Side-chain swaps in a minibinder against a Caulobacteraceae HxlR-type protein

Target, an HTH hxlR-type domain-containing protein from Caulobacteraceae: MHPMLERSIEVLGDRWTAHLVAASFYGLTRFKDLQAELKVASNILTDRLSRLVERGMLQKHLYQTRPERWEYRLTQEGRDFFPLIAALMAWGDRWLSTEAGPPEILTHACGARLVPVVRCGACDGPVDVKTTTLA

Starting binder, 66 residues: QRRRRSRSILTFAFYIIYIAELARAAARGNGPEFDRRFREWLENGGRFTRDNEDELFEFFREFFRR

Modelled complex:
Amino acid sequence: MHPMLERSIEVLGDRWTAHLVAASFYGLTRFKDLQAELKVASNILTDRLSRLVERGMLQKHLYQTRPERWEYRLTQEGRDFFPLIAALMAWGDRWLSTEAGPPEILTHACGARLVPVVRCGACDGPVDVKTTTLA
Amino acid sequence: QRRRRSRSILTFAFYIIYIAELARAAARGNGPEFDRRFREWLENGGRFTRDNEDELFEFFREFFRR
Repeated sequence: MHPMLERSIEVLGDRWTAHLVAASFYGLTRFKDLQAELKVASNILTDRLSRLVERGMLQKHLYQTRPERWEYRLTQEGRDFFPLIAALMAWGDRWLSTEAGPPEILTHACGARLVPVVRCGACDGPVDVKTTTLA
Repeated sequence: QRRRRSRSILTFAFYIIYIAELARAAARGNGPEFDRRFREWLENGGRFTRDNEDELFEFFREFFRR
């Protein structure tokens, strides 16, 4: 298996790591808020946060000095993961069985319901297997 | 408000897990079979909800045990 894919699987496949990334999308950055949301033991949360920091998805930021208090914020790599998951959710809502779960309605900064689309960044054209060279 | 946020967080988490497990299956040459069996699991009542979280992970465990 390609090493880059293997590392992505290791980051993404852990139950608690996935929940932490998802909670981070909703702006939860502080240990107590994350723990309350995930309902997970402190030692597990500490370990999983350390893994996400080590792998570059989260970064620690000091937000108070007396006493020292830290928060965990998404990196740019972490934030770039959000559009991927949003597009996957839209695909799942359309093409998987209607029993997959309730559709997720997200509001974009433009004021409308988020409609994720994938386009080529070089030309703004649609991305399609028929127009992509896979060699 | 908190319950809506928690449900949305759970939904995002489940899709993150889904794509990771699909990637793992694909790396083993089992991508199409994983997709077929996962769609079957959904049709048979599987759901991305807190009440089904243990069932979801049992599906992944059973699939990869073989």

The binder's first helix lay across a largely hydrophobic target surface that included Ala18, Ala22, Tyr26, Ile85 and Leu88. Its second helix and the following loop met target residues from Trp95 to Ala100, and its third helix faced target Arg15. All structures and binding changes below came from computational prediction, not from laboratory measurement. Every swap refers to the binder.

1. The first candidate carried p.Arg5Trp. In helix 1, Arg5 had rested against target Tyr26 and Leu28 and formed a salt bridge with Glu37. When the swap was modeled, the complex was greatly destabilized. No reliable binding mode emerged, possibly because the rigid, neutral indole could not replace a flexible, charged side chain.

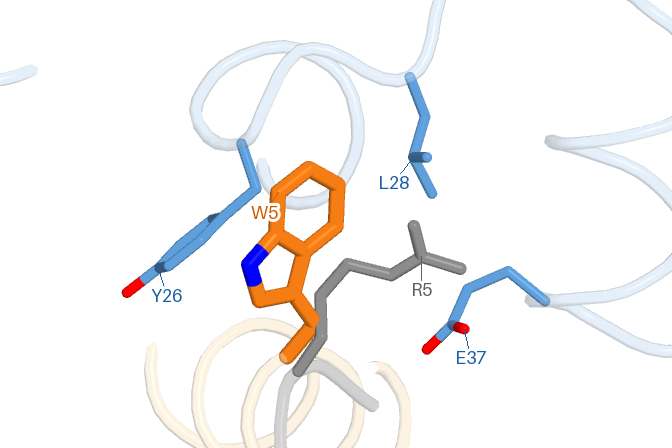
The p.Arg5Trp swap near target Tyr26, Leu28 and Glu37, with the old side chain gray, the new one orange and target residues blue. Throughout, dashed lines are the polar contacts of just the one model drawn; the discussion ignores those that don't recur across predictions.

2. The swaps p.Ala27Arg and p.Leu42Arg altered residues touching target Met1 and, from helix 2, target Leu96, respectively. Versus the best design so far, still the starting sequence, this candidate was predicted to bind more weakly. Its placement was uncertain. Both swaps put charge at nonpolar contacts, and either could have been responsible.

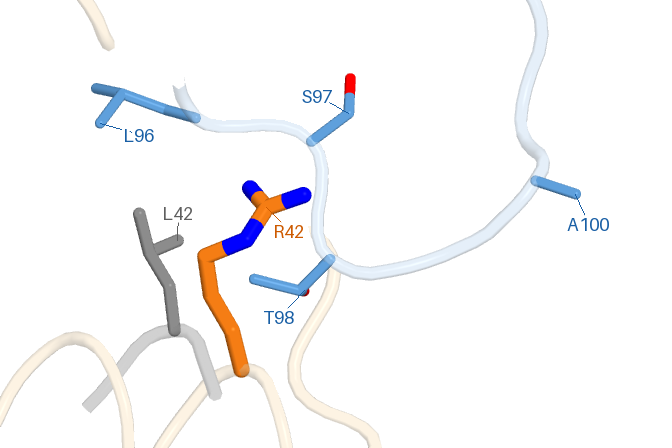
The p.Leu42Arg swap beside target Leu96, Ser97, Thr98 and Ala100.

3. This candidate combined p.Ala13Thr, p.Ala23Ile and p.Phe57Trp. The original residues had contacted target Ala18 and His19, Ile9, and Arg15, respectively. The set was judged a predicted loss for binding. No dependable complex was obtained; all three side chains grew, so crowding was plausible.

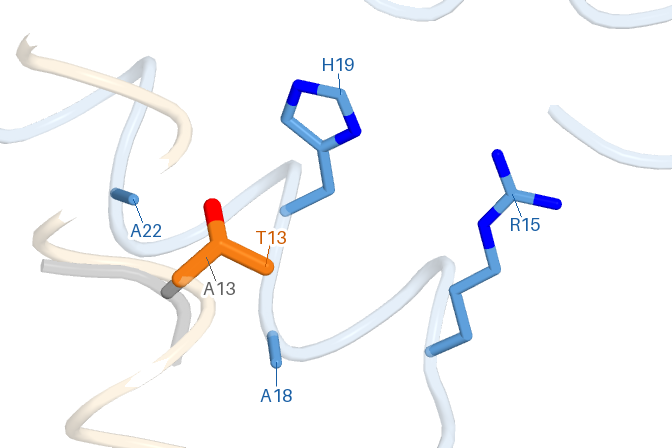
The p.Ala13Thr swap with target Arg15, Ala18, His19 and Ala22.

4. The swap p.Tyr15Trp enlarged a helix 1 ring lying against target Leu88 and Met89. The change seemed to do essentially nothing to predicted binding and was not kept. Trp15 additionally reached target Gly92 and Leu96, but binder Arg5 lost its salt bridge and its contact with target Leu28, perhaps offsetting the gain.

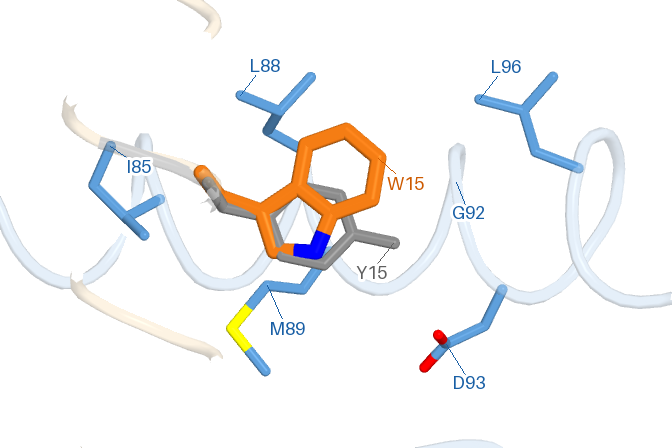
The p.Tyr15Trp swap among target Ile85, Leu88, Met89, Gly92, Asp93 and Leu96.

5. The swap p.Phe14His replaced a helix 1 residue with no consistent target contact. Its predicted effect was to strengthen the interaction, and the candidate became the best design so far. His14 only grazed target His19, too little to explain the improvement.

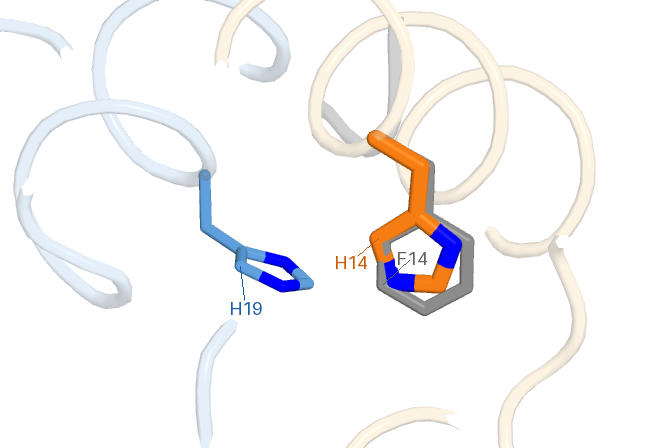
The p.Phe14His swap and target His19.

6. Next came p.Phe12Val, p.Arg24Tyr and p.Ala27Tyr, all in helix 1. Phe12 had nestled among target Ala22, Phe25, Tyr26, Phe82, Ile85, Met89 and Leu106; Arg24 had brushed target Ile9, and Ala27 had touched target Met1. Modeling these swaps destabilized the complex severely. Without a credible arrangement, their effects could not be separated.

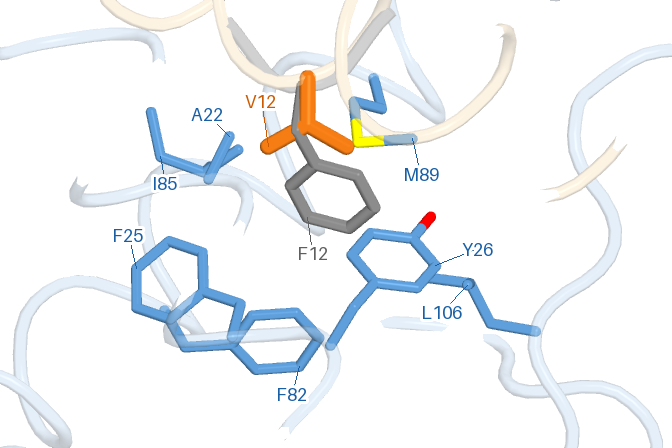
The p.Phe12Val swap amid target Ala22, Phe25, Tyr26, Phe82, Ile85, Met89 and Leu106.

7. This candidate carried p.Ala13Glu, p.Tyr15Trp and p.Phe57Leu. Ala13 had sat against target Ala18 and His19, Tyr15 against target Leu88, Met89 and Gly92, and Phe57 against target Arg15. Compared with the best design so far, it was expected to be a far weaker binder. Its position was unresolved. Trp15 alone had been tolerated, and a carboxylate forced into an alanine-sized space was a plausible cause.

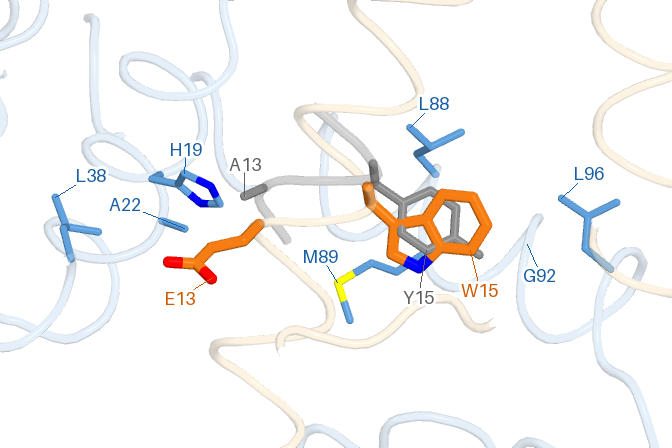
The p.Tyr15Trp and p.Ala13Glu swaps with target His19, Ala22, Leu38, Leu88, Met89, Gly92 and Leu96.

8. The swaps p.Thr11Val, p.Phe12Met and p.Asp54Pro were made together. Thr11 had skimmed target Met89 and Glu104, Phe12 had filled its hydrophobic pocket, and Asp54 had formed a salt bridge with target Arg15. The combination counted as a large predicted loss. No trustworthy complex resulted. Proline removed the charge and may have distorted helix 3, though its effect was not isolated.

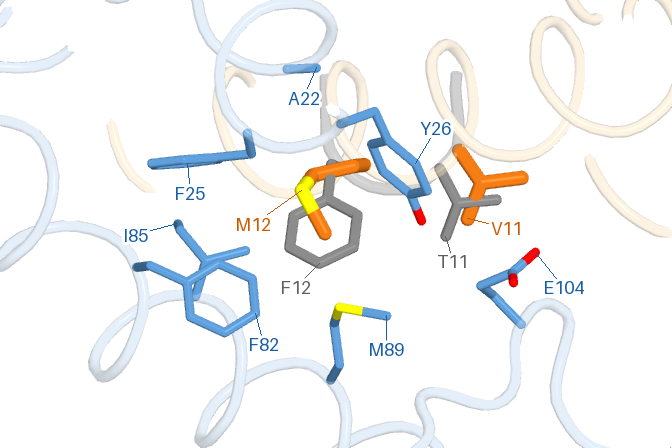
The p.Phe12Met and p.Thr11Val swaps with target Ala22, Phe25, Tyr26, Phe82, Ile85, Met89 and Glu104.

9. This candidate combined p.Arg5Leu, p.Tyr15Lys and p.Gly46Ala. Arg5 and Tyr15 had held the contacts described above, while Gly46, in the loop, had lightly touched target Glu99. The changes seemed to hurt predicted binding. The binder shifted: Leu5 kept only target Tyr26, Ala46 made no stable contact, and Lys15 retained target Met89 and paired with Asp93 but left Leu88 and Gly92. The new salt bridge apparently did not repay the losses.

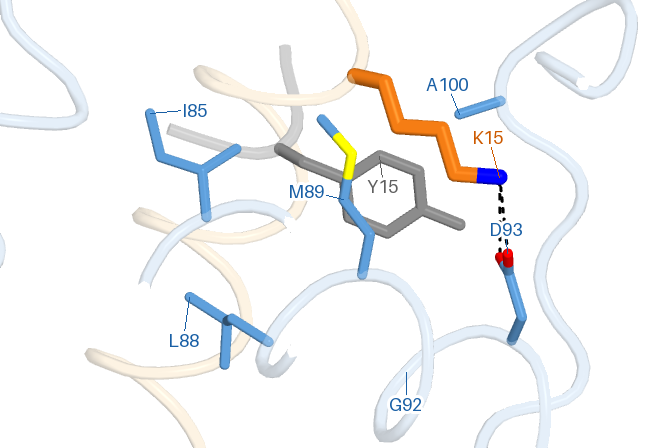
The p.Tyr15Lys swap near target Ile85, Leu88, Met89, Gly92, Asp93 and Ala100.

10. The swaps p.Phe12Val, p.Tyr15Trp and p.Phe57Leu changed the residues facing the target's Phe25 pocket, Leu88 patch and Arg15, respectively. Together they strengthened the predicted interaction and gave the new best design so far. Val12 kept target Ala22, Phe25, Tyr26 and Met89, Trp15 added target Leu96, and Leu57 still met target Arg15. No single swap could be credited, but filling the whole pocket was evidently unnecessary. In hindsight, the result cast suspicion on Glu13 in candidate 7 and the new tyrosines in candidate 6.

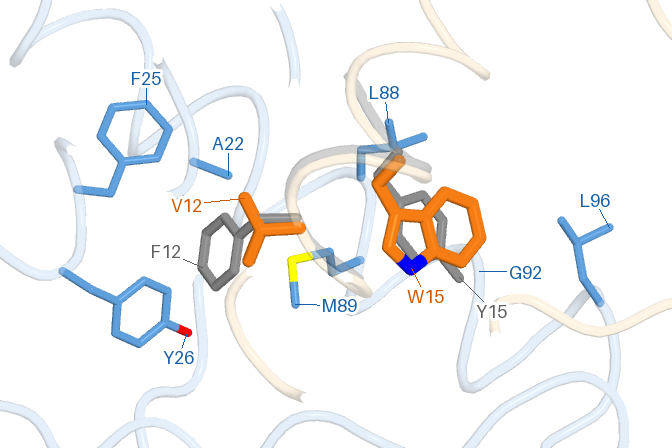
The p.Phe12Val and p.Tyr15Trp swaps with target Ala22, Phe25, Tyr26, Leu88, Met89, Gly92 and Leu96.

11. The swap p.Glu53Tyr replaced a helix 3 residue that had lain against target Arg15, formed a salt bridge with it and hydrogen-bonded to His19. When it was modeled, the complex was strongly destabilized. Tyr53 still touched target Arg15 and hydrogen-bonded to its backbone, but both original polar interactions vanished, as did the salt bridge of binder Arg5. This basic patch probably needed a carboxylate.

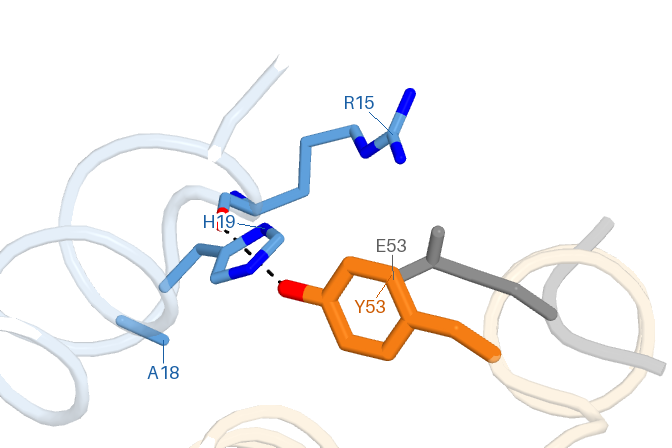
The p.Glu53Tyr swap facing target Arg15, Ala18 and His19.

12. The next pair was p.Ser8Ala and p.Ile19Leu, in helix 1. Ser8 had touched target Tyr26 and hydrogen-bonded to Glu104; Ile19 had contacted only target Leu88. The candidate was predicted to be the stronger binder and replaced the best design so far. Ala8 kept target Tyr26 without the hydrogen bond, while Leu19 reached target Phe81, Leu84 and Leu88. Binder Trp15 and Leu42 also gained target Thr98. Better hydrophobic fit and the greater helix propensity of both new residues may have contributed.

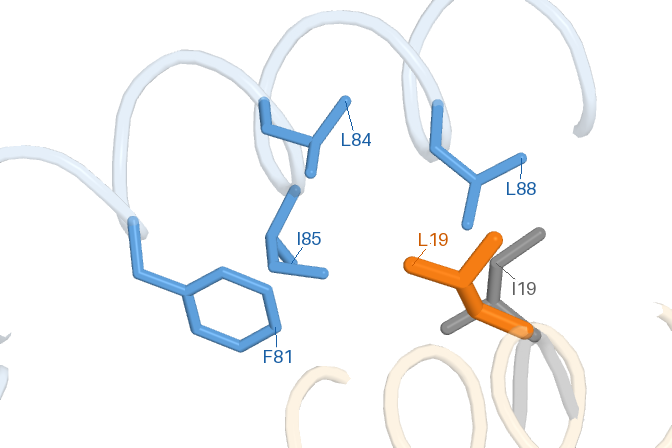
The p.Ile19Leu swap beside target Phe81, Leu84, Ile85 and Leu88.

13. The swap p.Leu42Asn altered the helix 2 contact with target Leu96 and Thr98. It was judged a heavy predicted loss, and no convincing binding mode remained. Together with the arginine in candidate 2, this suggested that the position needed a nonpolar side chain.

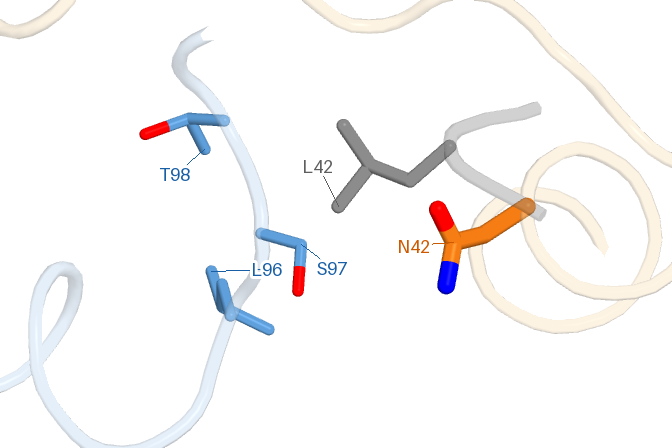
The p.Leu42Asn variant laid onto the earlier design's pose, with target Leu96, Ser97 and Thr98.

14. This candidate carried p.Arg5Glu, p.Phe38Trp and p.Phe48Tyr. Arg5 had paired with target Glu37, Phe38 had grazed target Leu96 and Thr98, and Phe48 had rested on target Thr98, with a hydrogen bond between their backbones. The changes seemed to hurt predicted binding badly. The binder could not be placed reliably. Repulsion between Glu5 and target Glu37 was one possibility, and the enlarged rings another.

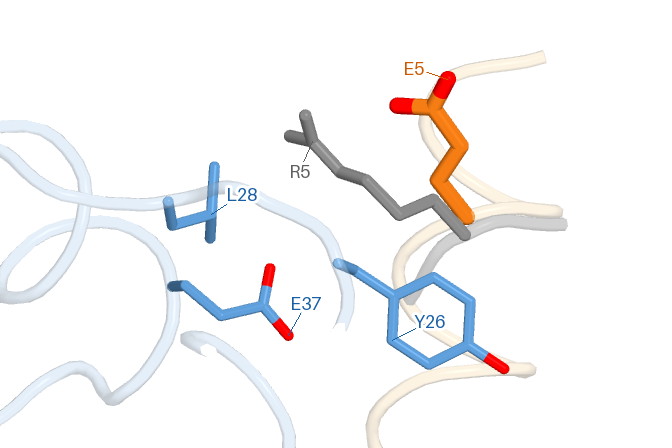
The p.Arg5Glu swap near target Tyr26, Leu28 and Glu37.

15. The swaps p.Arg5Met, p.Ala20Gly and p.Asp54Arg replaced the partners of target Glu37, Ile9 and Arg15, respectively. Their predicted effect was a much weaker interaction. Met5 kept only target Tyr26, Gly20 barely reached target Ile9 and Leu12, and Arg54 made no lasting contact. Losing two salt bridges probably mattered, and glycine may have loosened helix 1.

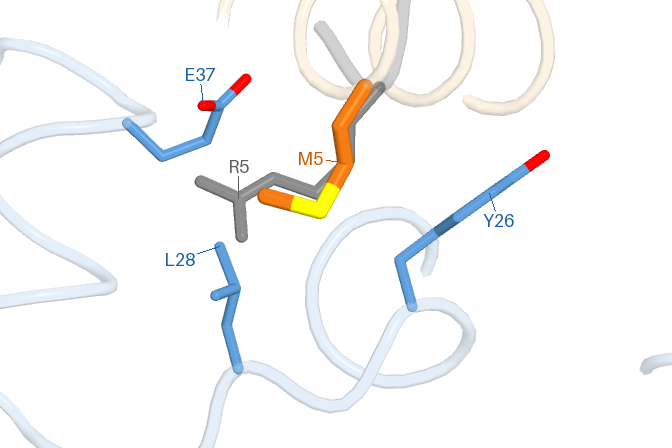
The p.Arg5Met swap near target Tyr26, Leu28 and Glu37.

16. This candidate combined p.Arg7Lys, p.Ala20Phe and p.Phe38Asn. Arg7 had brushed target Glu104, Ala20 had sat against target Ile9, and Phe38 had lightly touched target Leu96 and Thr98. In the model, the complex was sharply destabilized and had no well-defined arrangement. Phe20 may have been too large, or Asn38 may have undermined the binder's own packing.

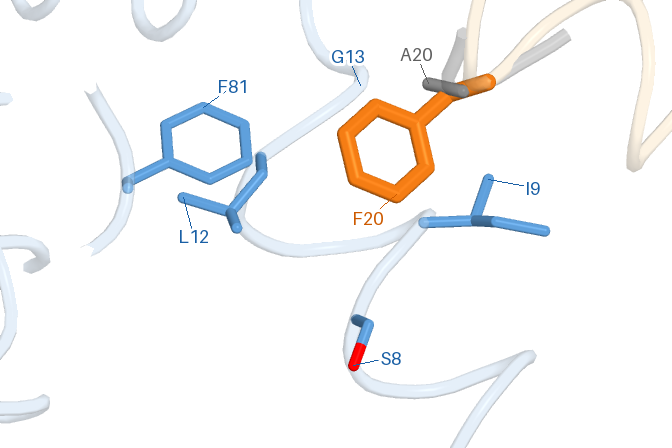
The p.Ala20Phe swap with target Ser8, Ile9, Leu12, Gly13 and Phe81.

17. The swap p.Leu10Thr changed a helix 1 residue in marginal contact with target His19. The candidate was predicted to bind about as well as the best design so far and was not kept. Thr10 met target His19 more fully, perhaps balancing the loss of the binder's Arg5 salt bridge and of its Trp15 and Leu42 contacts with target Thr98.

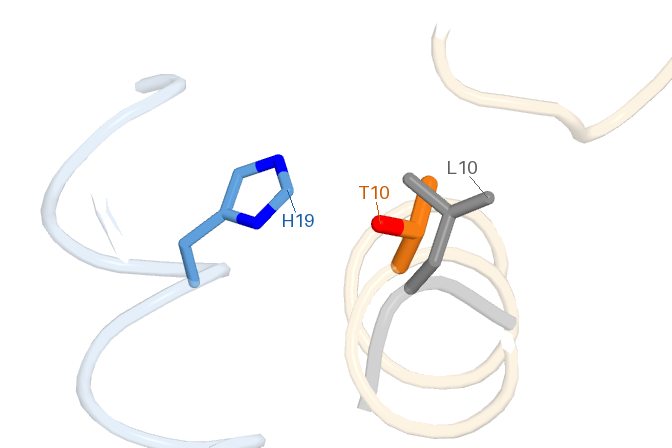
The p.Leu10Thr swap and target His19.

The best design overall was candidate 12, carrying p.Ser8Ala, p.Phe12Val, p.Phe14His, p.Tyr15Trp, p.Ile19Leu and p.Phe57Leu. It was predicted to bind far better than the starting design, with a confidently modeled interface.

Final binder: QRRRRSRAILTVAHWIIYLAELARAAARGNGPEFDRRFREWLENGGRFTRDNEDELLEFFREFFRR

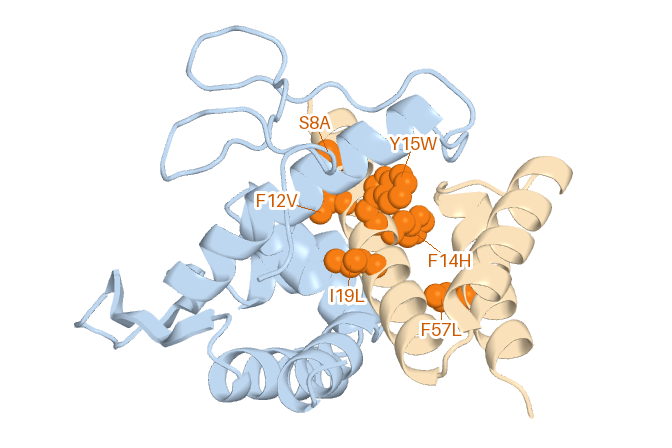
The whole final complex, with the target pale blue, the binder pale orange and side chains that differ from the start as orange spheres.

The predictions favored a hydrophobic face on binder helix 1: Val12 against target Phe25 and Tyr26, an aromatic residue at 15 over target Leu88 and Met89, and Leu19 against target Phe81 and Leu84. Ile9 and Ile16 also packed extensively but were never varied. Small residues appeared to suit binder positions 13, 20, 23 and 27, although these were changed only in combinations. His14 was favored for unclear reasons.

Around that face, the predictions favored nonpolar Leu42 against target Leu96, acidic Glu53 and probably Asp54 opposite target Arg15, and Arg5 beside target Tyr26, Leu28 and Glu37. The Arg5 salt bridge was not the whole explanation, since candidates 4 and 17 lost it without a predicted penalty. The clearest changes to avoid were a polar residue at 42, loss of the acid at 53 and replacement of Arg5, followed by added bulk at the four small positions.